Substitutions in a minibinder against a Eubacteriales biotin/lipoyl-binding protein

A lysine set between two methionines, on a turn joining two strands, is the most distinctive residue of this site. The target is a biotin/lipoyl-binding protein from Eubacteriales, or possibly one domain of it, and the binder is a helical miniprotein of 81 residues. All structures here are predicted, and every change in binding comes from a computational model's assessment of them, with nothing measured.

Target sequence: MKKYKVNVNGTDYEITVELLGEVPSQNISSTSSASSTSPSNVSPTPSTNSSVTKITSPMPGTLLAINVSLGATVKKGDTLMILEAMKMENEILAPKDGKICALHFTKGATVESGTLLCEIQ

Starting binder: SIREKIEFFREFRDMLRRAIREDLVIDERELDRRHRYVEDFLREVEENGLGGSEDVMKAIENAYMARYYYETYLELRRAAS

Predicted starting complex, target first:
């Protein structure tokens, strides 16, 4: 996983770009792994922790609604949030069944493309 | 025309959304053709700095959402196979 930092008018933008699917990394717990934290994450199921799915914004906009809360259980295809982008309201869908383990924003927040909105485990 | 692009991307977006929710399979040739059109359009937007008109912005939004759902769909299909 690569991060790019771009400064525009004194404002830093940070973009996270994932390498192709599982090809390079994933035997070694993904190279974004710096945070997989040592053996304390020893978890006999490091892939379980590594299976946290990050939900990012596909475009800049404002979160009109948050349909889930921290700890909520969701099913694939459930609407997590409504993002008002440039001209339209767009639904952010769950890519898998799981539980919301992190929720980074609330109704009314403004986000940019690629902003981490929430995480599903 | 830009209006045709708006509708094309909206239809592809909605097709993908339904497939994700209902666990449907999209014909691979149709999927690939529509995805290529989305990527070609978004590349043009990035290279030429398109924007400004309401219709162009709608087409861009629909295209971004189609790509977003396309990636989700592929992950679901890979996991299901």
């Amino acid at each position: 996983m690569k991060k790019y930092k771009v400064n525009v008018n004194g404002t830093d933008y940070e973009i996270t770009v994932e390498l192709l699917g599982e090809v390079p990394s994933q035997n070694i717990s993904s190279t974004s792994s710096a945070s997989s934290t040592s053996p304390s994450n020893v978890s006999p199921t490091p892939s379980t922790n590594s299976s946290v799915t990050k939900i990012t914004s596909p475009m800049p906009g404002t979160l009109l609604a948050i349909n889930v809360s921290l700890g909520a259980t969701v099913k694939k295809g459930d609407t997590l949030m409504i993002l008002e982008a440039m001209k339209m309201e767009n639904e952010i869908l769950a890519p898998k069944d799981g539980k919301i383990c992190a929720l980074h924003f609330t109704k009314g927040a403004t986000v940019e493309s690629g902003t981490l909105l929430c995480e599903i485990q | 025309s830009i209006r045709e692009k708006i509708e094309f991307f909206r239809e592809f977006r909605d097709m993908l959304r339904r497939a994700i929710r209902e666990d449907l399979v999209i014909d691979e040739r149709e999927l690939d053709r529509r995805h290529r059109y989305v990527e070609d359009f978004l590349r043009e937007v990035e290279e030429n700095g398109l924007g400004g008109s309401e219709d162009v912005m709608k087409a861009i939004e629909n295209a971004y959402m189609a790509r977003y759902y396309y990636e989700t769909y592929l992950e679901l299909r890979r996991a299901a196979s």

At the start, binder helix 3 runs from the target's M86, K87 and M88, past its M59 and P58, to its L93 and P95. Binder helix 1 and the following loop meet target K76, G77, T79, E91 and L93.

Mutant 1. R78H, near the end of binder helix 3, leaves predicted affinity about the same. Neither arginine nor histidine keeps a steady contact with the target, which probably explains the indifference. The starting sequence remains the best design so far.

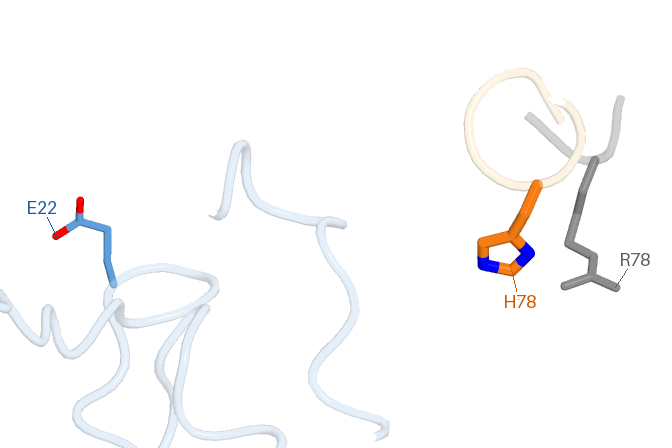
R78H is shown with target E22, with the old side chain in gray, the new one in orange and the target residue in blue. These views use one predicted model apiece and draw its polar contacts as dashes; the text counts only contacts that most of the models share.

Mutant 2. D23G, in the loop after binder helix 1, is about level by the score. The aspartate lies against target K76 and forms a salt bridge with it, while glycine makes no lasting contact. The ion pair appears to be worth little, as is common where water competes for the charges. The binder keeps D23.

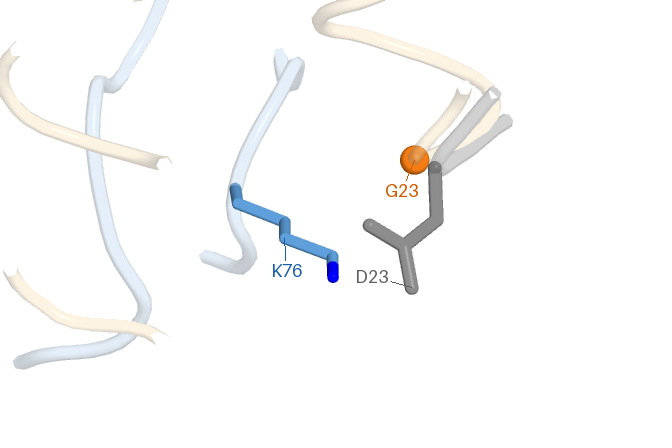
D23G is shown beside target K76.

Mutant 3. With Y68D in helix 3, predicted affinity falls. Tyrosine rests on target P58 and hydrogen-bonds to the backbone of target T56; aspartate keeps only the proline contact. Binder I60 and E61 also lose touch with target M86, although binder E75 reaches target P95. A short, charged side chain is probably a poor substitute for a ring against proline, and it is not retained.

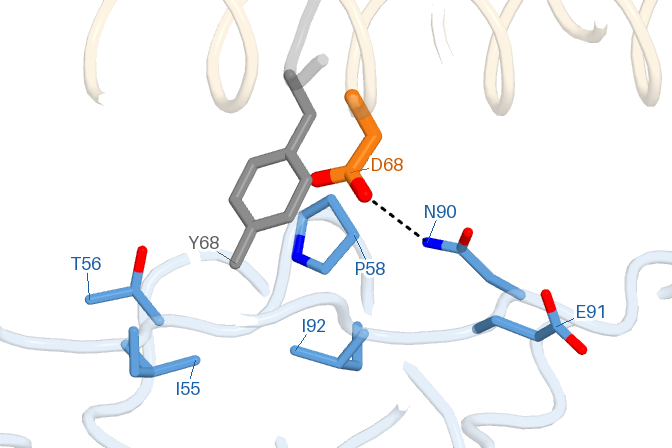
Y68D is shown among target I55, T56, P58 and I92.

Mutant 4. Predicted affinity rises with L76A, late in helix 3. Leucine and alanine both touch target K76, while elsewhere binder E75 gains contact with target P95 and binder E54 leaves target K87. The smaller, helix-favoring residue may let this end settle more comfortably, though the contacts give no firm explanation. A76 becomes part of the best design so far.

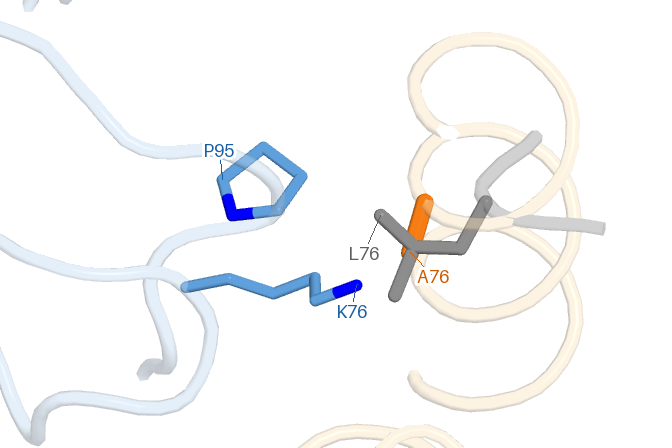
L76A is shown with target K76 and P95.

Mutant 5. Y68H is favored by the calculation. Histidine stays against target P58 but gives up the tyrosine's hydrogen bond to target T56 and its contact with target I92. Binder D23 gains packing against target K76, whereas binder R17 loses its salt bridge to target E91 and binder M65 leaves target P58. These contacts do not readily explain the gain. Since aspartate and histidine both forfeit the hydrogen bond, with opposite outcomes, a ring facing the proline seems the more important feature. H68 is carried forward with A76.

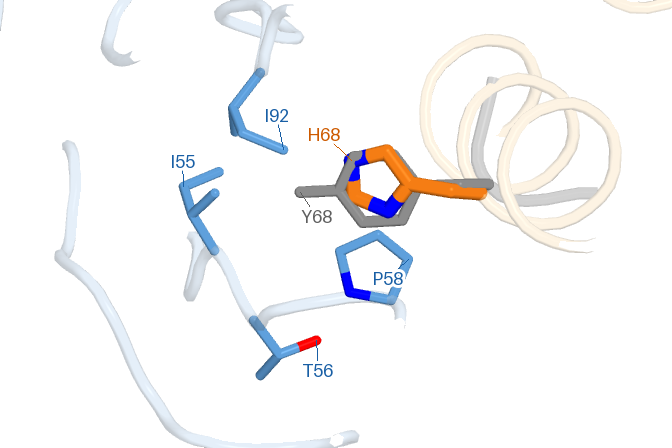
Y68H is shown with target I55, T56, P58 and I92.

Mutant 6. Together, D23P, K58Q and E61I make little difference to predicted affinity. Binder E61 hydrogen-bonds to the backbone of target M86, K87 and M88, and to target N90. Isoleucine cannot make these bonds but still lies against target M59, M86 and M88. The new proline loses target K76, the glutamine meets target M88, and binder A76 reaches target P95. Nonpolar packing may offset the lost bonds, though the combination obscures each substitution's share. None is kept.

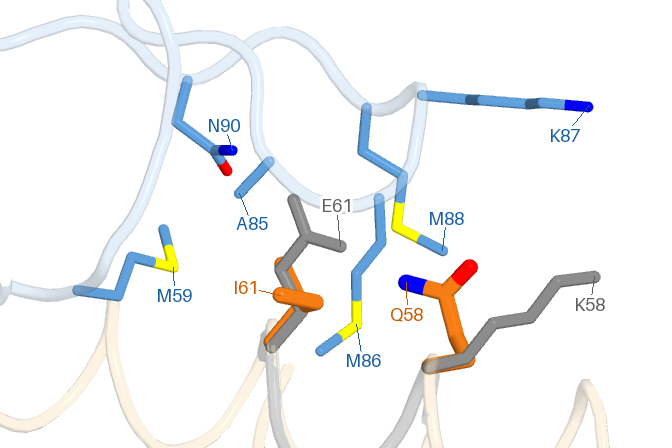
E61I and K58Q are shown with target M59, A85, M86, K87, M88 and N90.

Mutant 7. The calculation is essentially indifferent to M57F in helix 3. Phenylalanine covers target M86 as methionine does, and binder R17 regains its salt bridge to target E91 without a net benefit. Either hydrophobic side chain seems adequate at this edge of the interface. The binder retains M57.

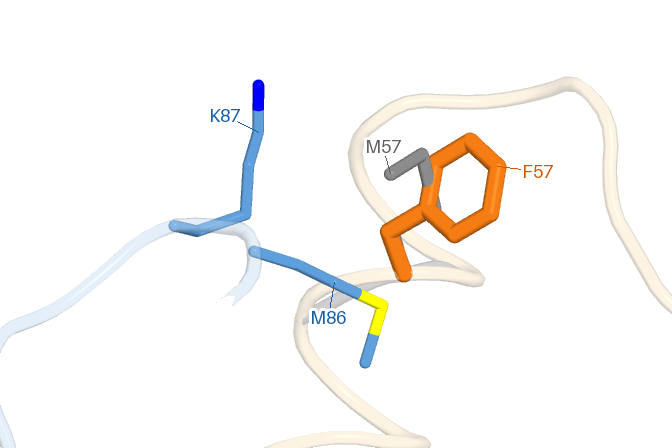
M57F is shown next to target M86 and K87.

Mutant 8. M65Y, in the middle of helix 3, is far inferior by the score. Methionine lies against target M59 and N90, but tyrosine touches only the asparagine. Binder E61 also loses its contact with target A85 and its hydrogen bond to the target M86 backbone, and binder D23 loses packing against target K76. A broad, rigid ring may fit poorly where a flexible chain sits, disturbing its neighbors. The substitution is dropped.

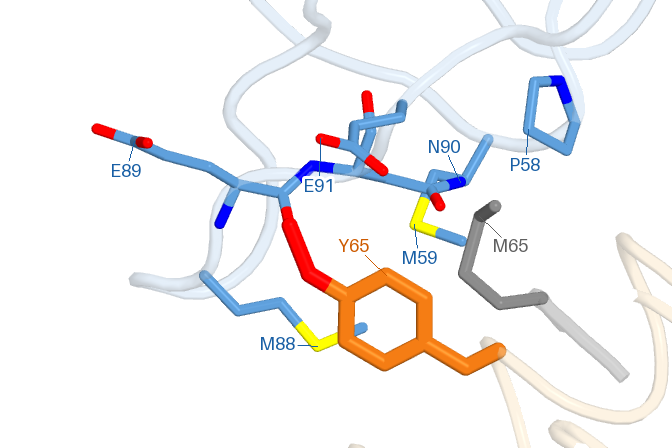
M65Y is shown among target P58, M59, M88 and N90.

Mutant 9. Predicted affinity decreases sharply with Y64L, one position earlier in the helix. In the best design so far, the tyrosine spans target M59 and M86, and aromatic rings generally pair well with methionine. The mutant cannot be placed reliably on the target, so the leucine's contacts are unknown. Hydrophobicity alone apparently does not replace the ring's reach and flat face, and binder Y64 stays.

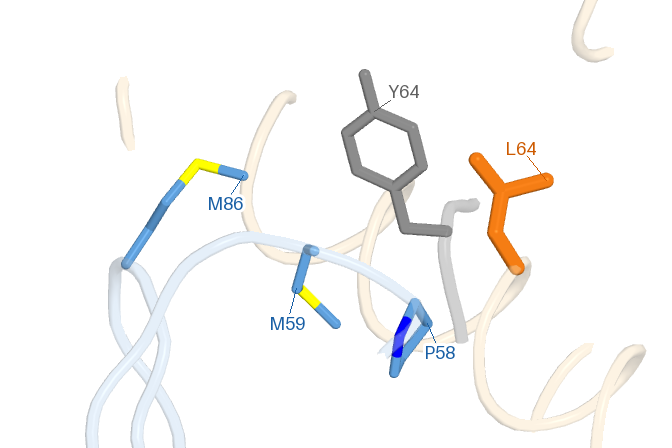
Y64L is laid onto the earlier design's pose, with target P58, M59 and M86.

Mutant 10. M65Q is strongly disfavored by the calculation. No trustworthy arrangement of the complex emerges, so it is unclear what becomes of the contacts with target M59 and N90. Glutamine has roughly methionine's length but ends in a polar amide, which suggests that this position needs nonpolar character as well as reach. Binder M65 is kept.

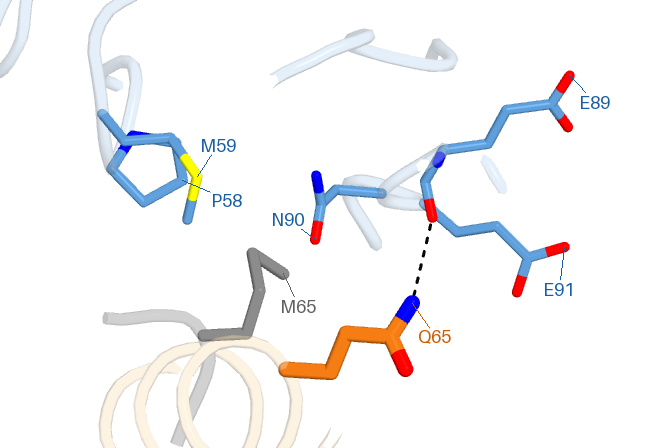
M65Q is shown with target P58, M59, E89, N90 and E91.

Mutant 11. Predicted affinity holds about steady with R21V in helix 1. Arginine hydrogen-bonds to target T79 and the target G77 backbone and forms a salt bridge with target E91; valine preserves only the packing against that glycine. Binder R17, however, picks up a salt bridge to target E91. The two arginines may be able to stand in for each other at this acid. The best design so far keeps R21.

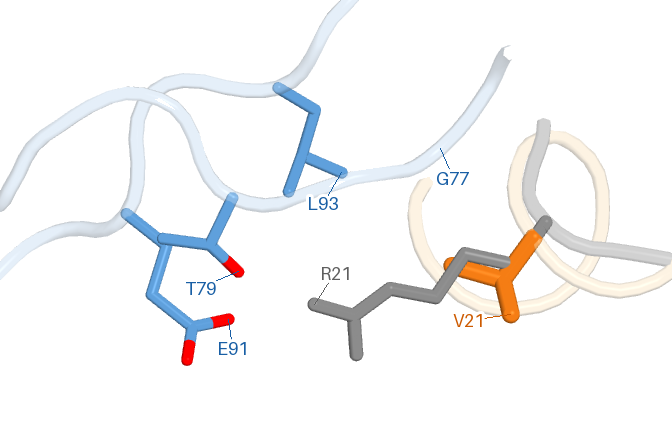
R21V is shown with target G77, T79, E91 and L93.

Mutant 12. Combining R13A, D23T and E61R makes predicted affinity fall steeply. The model finds no dependable placement for this binder. Beforehand, binder R13 only grazes target M88, and the contact of binder D23 with target K76 has already proved dispensable. Suspicion therefore falls on E61R, which puts a long, positive side chain where glutamate accepts hydrogen bonds from the target's backbone. That substitution is not tested alone, and all three are discarded.

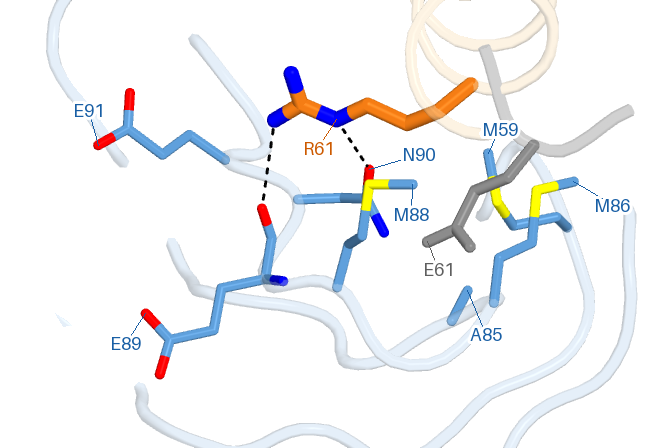
E61R is shown with target M59, A85, M86, M88 and N90.

Mutant 13. Combining R17K, E61N and N62L gives a design that is superior by the score. On helix 1, lysine keeps the arginine's contact with target L93 and adds a salt bridge to target E91. On helix 3, asparagine trades the glutamate's backbone hydrogen bonds for one to the backbone of target A85, while still bonding to target N90 and touching target M86 and M88. Binder residue 62 only brushes target M88 in either form. A neutral amide may be cheaper than a carboxylate to bury among methionines, and the salt bridge may help, but the credit belongs to the set. All three substitutions enter the best design so far.

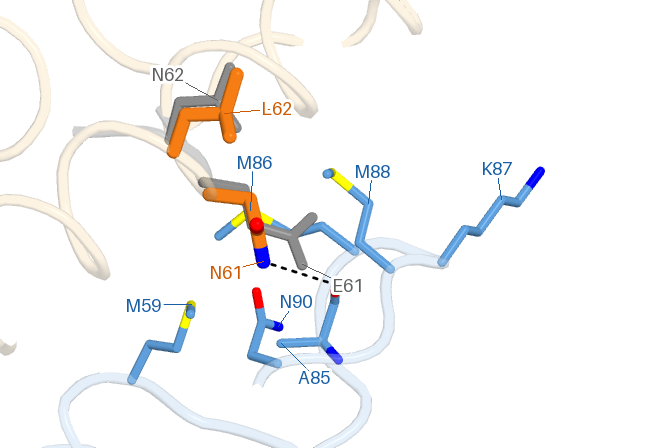
E61N and N62L are shown with target M59, A85, M86, K87, M88 and N90.

Mutant 14. T72I, farther along helix 3, is disfavored by the calculation. Both side chains sit against target P95, but binder E75 loses its packing against target T53. The extra bulk may hold this end of the helix slightly away from the target, although the contact change is thin evidence. Threonine stays.

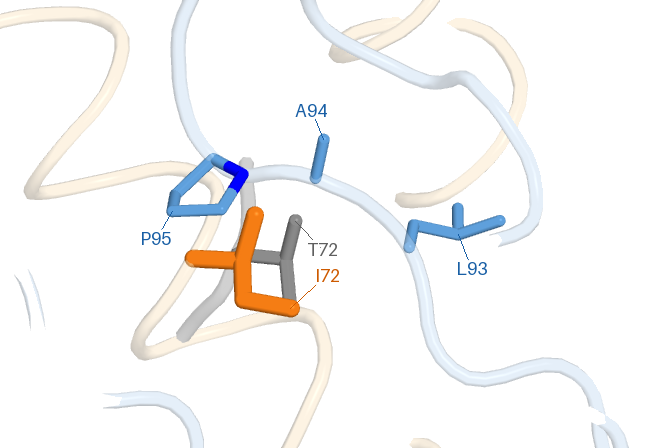
T72I is shown beside target L93, A94 and P95.

Mutant 15. With M57F, N61V and N62L's leucine replaced in turn through L62W, predicted affinity decreases greatly. Valine touches target M59, M86 and M88 but cannot reproduce the asparagine's hydrogen bonds to target A85 and N90. Tryptophan settles on target M88 and phenylalanine stays on target M86. Meanwhile, binder I60 and Y64 lose target M86, and binder E75 loses its hydrogen bond to target T53. M57F alone is neutral in an earlier background, and mutant 6 tolerates a nonpolar residue 61, so crowding from the combination may matter alongside the lost bonds. The set is rejected.

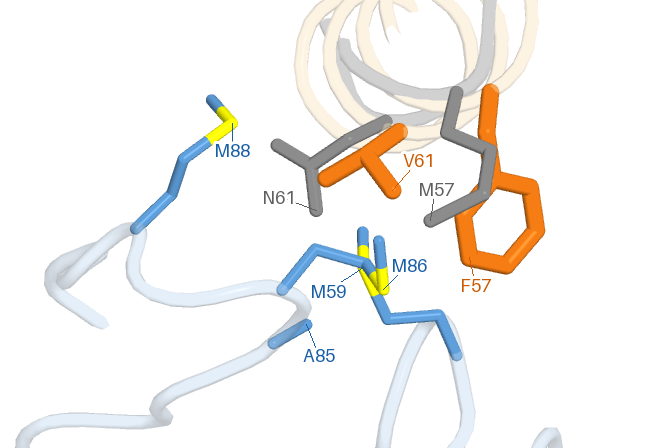
N61V and M57F are shown with target M59, A85, M86 and M88, with the old binder laid onto the new pose.

Mutant 16. M65V is inferior by the score. Valine keeps the contact with target N90 but misses target M59. The hydrogen bond from binder N61 to target N90 also disappears, as does the salt bridge from binder R21 to target E91. Taken with tyrosine and glutamine, valine suggests that this position needs length, flexibility and nonpolar character together. Methionine offers all of these and is retained.

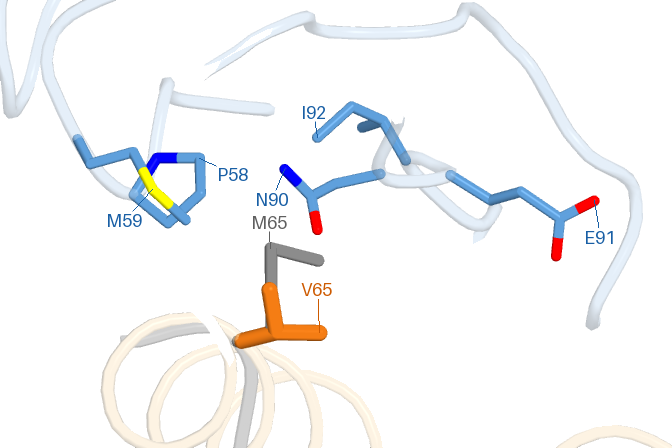
M65V is shown among target P58, M59, N90, E91 and I92.

Mutant 17. The combination of R21M, L50F and Y69E is heavily disfavored by the calculation. Binder Y69 lies on target L93 and hydrogen-bonds to the backbone of target E91, whereas glutamate holds no steady contact. The new methionine touches target K76 and G77 without the arginine's polar bonds, and binder loop residue 50 has no lasting contact in either form. The binder shifts, so that its M65 meets target P58, its K17 loses the salt bridge to target E91 and its N61 leaves target M86. Because R21V is tolerated, Y69E is the likeliest cause, removing a ring and placing a negative charge near a target acid, but its effect is not isolated. None is carried forward.

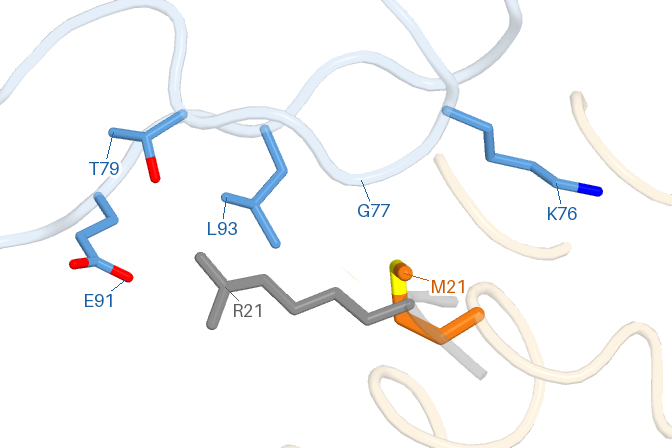
R21M is shown with target K76, G77, T79, E91 and L93.

Mutant 18. E75D, late in helix 3, brings no clear change in predicted affinity. Glutamate hydrogen-bonds to target T53 and rests against target T53 and P95, while the shorter aspartate only skims them. These peripheral contacts seem to contribute little. The binder keeps E75.

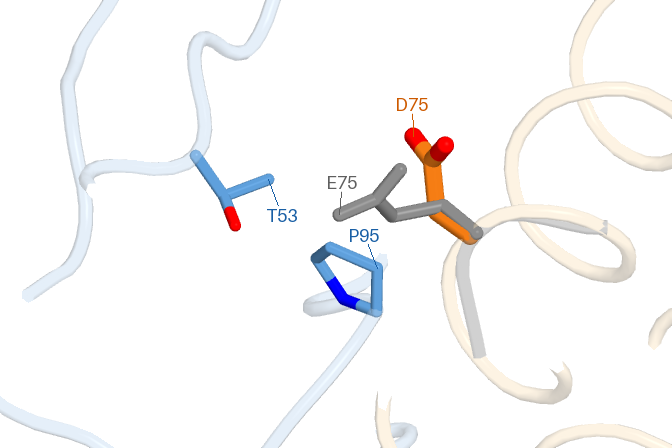
E75D is shown with target T53 and P95, with the old binder laid onto the new pose.

Mutant 19. K17H in helix 1 roughly ties with the best design so far. Histidine preserves the contact with target L93 and replaces the lysine's salt bridge to target E91 with a hydrogen bond. Binder R21 also loses its salt bridge to that glutamate, so a polar partner may suffice there without a full charge. Lysine is retained.

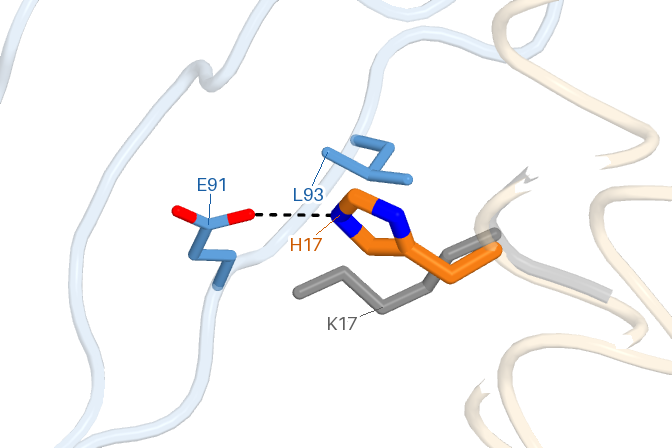
K17H is shown beside target E91 and L93.

The best design overall is mutant 13, which differs from the start by R17K, E61N, N62L, Y68H and L76A. It is far superior to the starting binder by the score, and its interface is predicted with confidence.

Final binder: SIREKIEFFREFRDMLKRAIREDLVIDERELDRRHRYVEDFLREVEENGLGGSEDVMKAINLAYMARHYYETYLEARRAAS

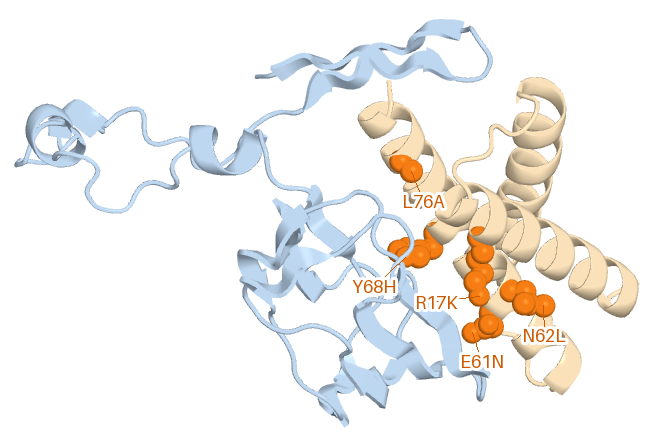
The final complex is shown with the target in pale blue, the binder in pale orange and the side chains that differ from the start as orange spheres.

The predictions favor a helix that fits closely against the target's methionines. The clearest preferences are binder Y64, whose ring spans target M59 and M86, and binder M65, whose flexible nonpolar chain meets target M59 and N90. Beside them, the favored combination has a neutral amide at binder position 61, hydrogen-bonded to target N90 and the target A85 backbone, although evidence for this position comes only from combined substitutions.

Farther along the binder helix, the calculation favors a ring at position 68 against target P58, with histidine the best of those tried, then threonine at 72 against target P95 and alanine at 76. Tyrosine at 69, over target L93, is probably worth preserving, as is a polar partner for target E91 on helix 1. Binder positions 17, 21, 23, 57, 75 and 78 each tolerate the single substitution tried.

The predictions argue against leucine at binder position 64, against aromatic, polar or short branched residues at 65, against aspartate at 68 and against added bulk at 72. With less certainty, they also warn against arginine at 61, an acid at 69, and crowding several bulky or branched hydrophobic side chains around the turn that carries the target's lysine.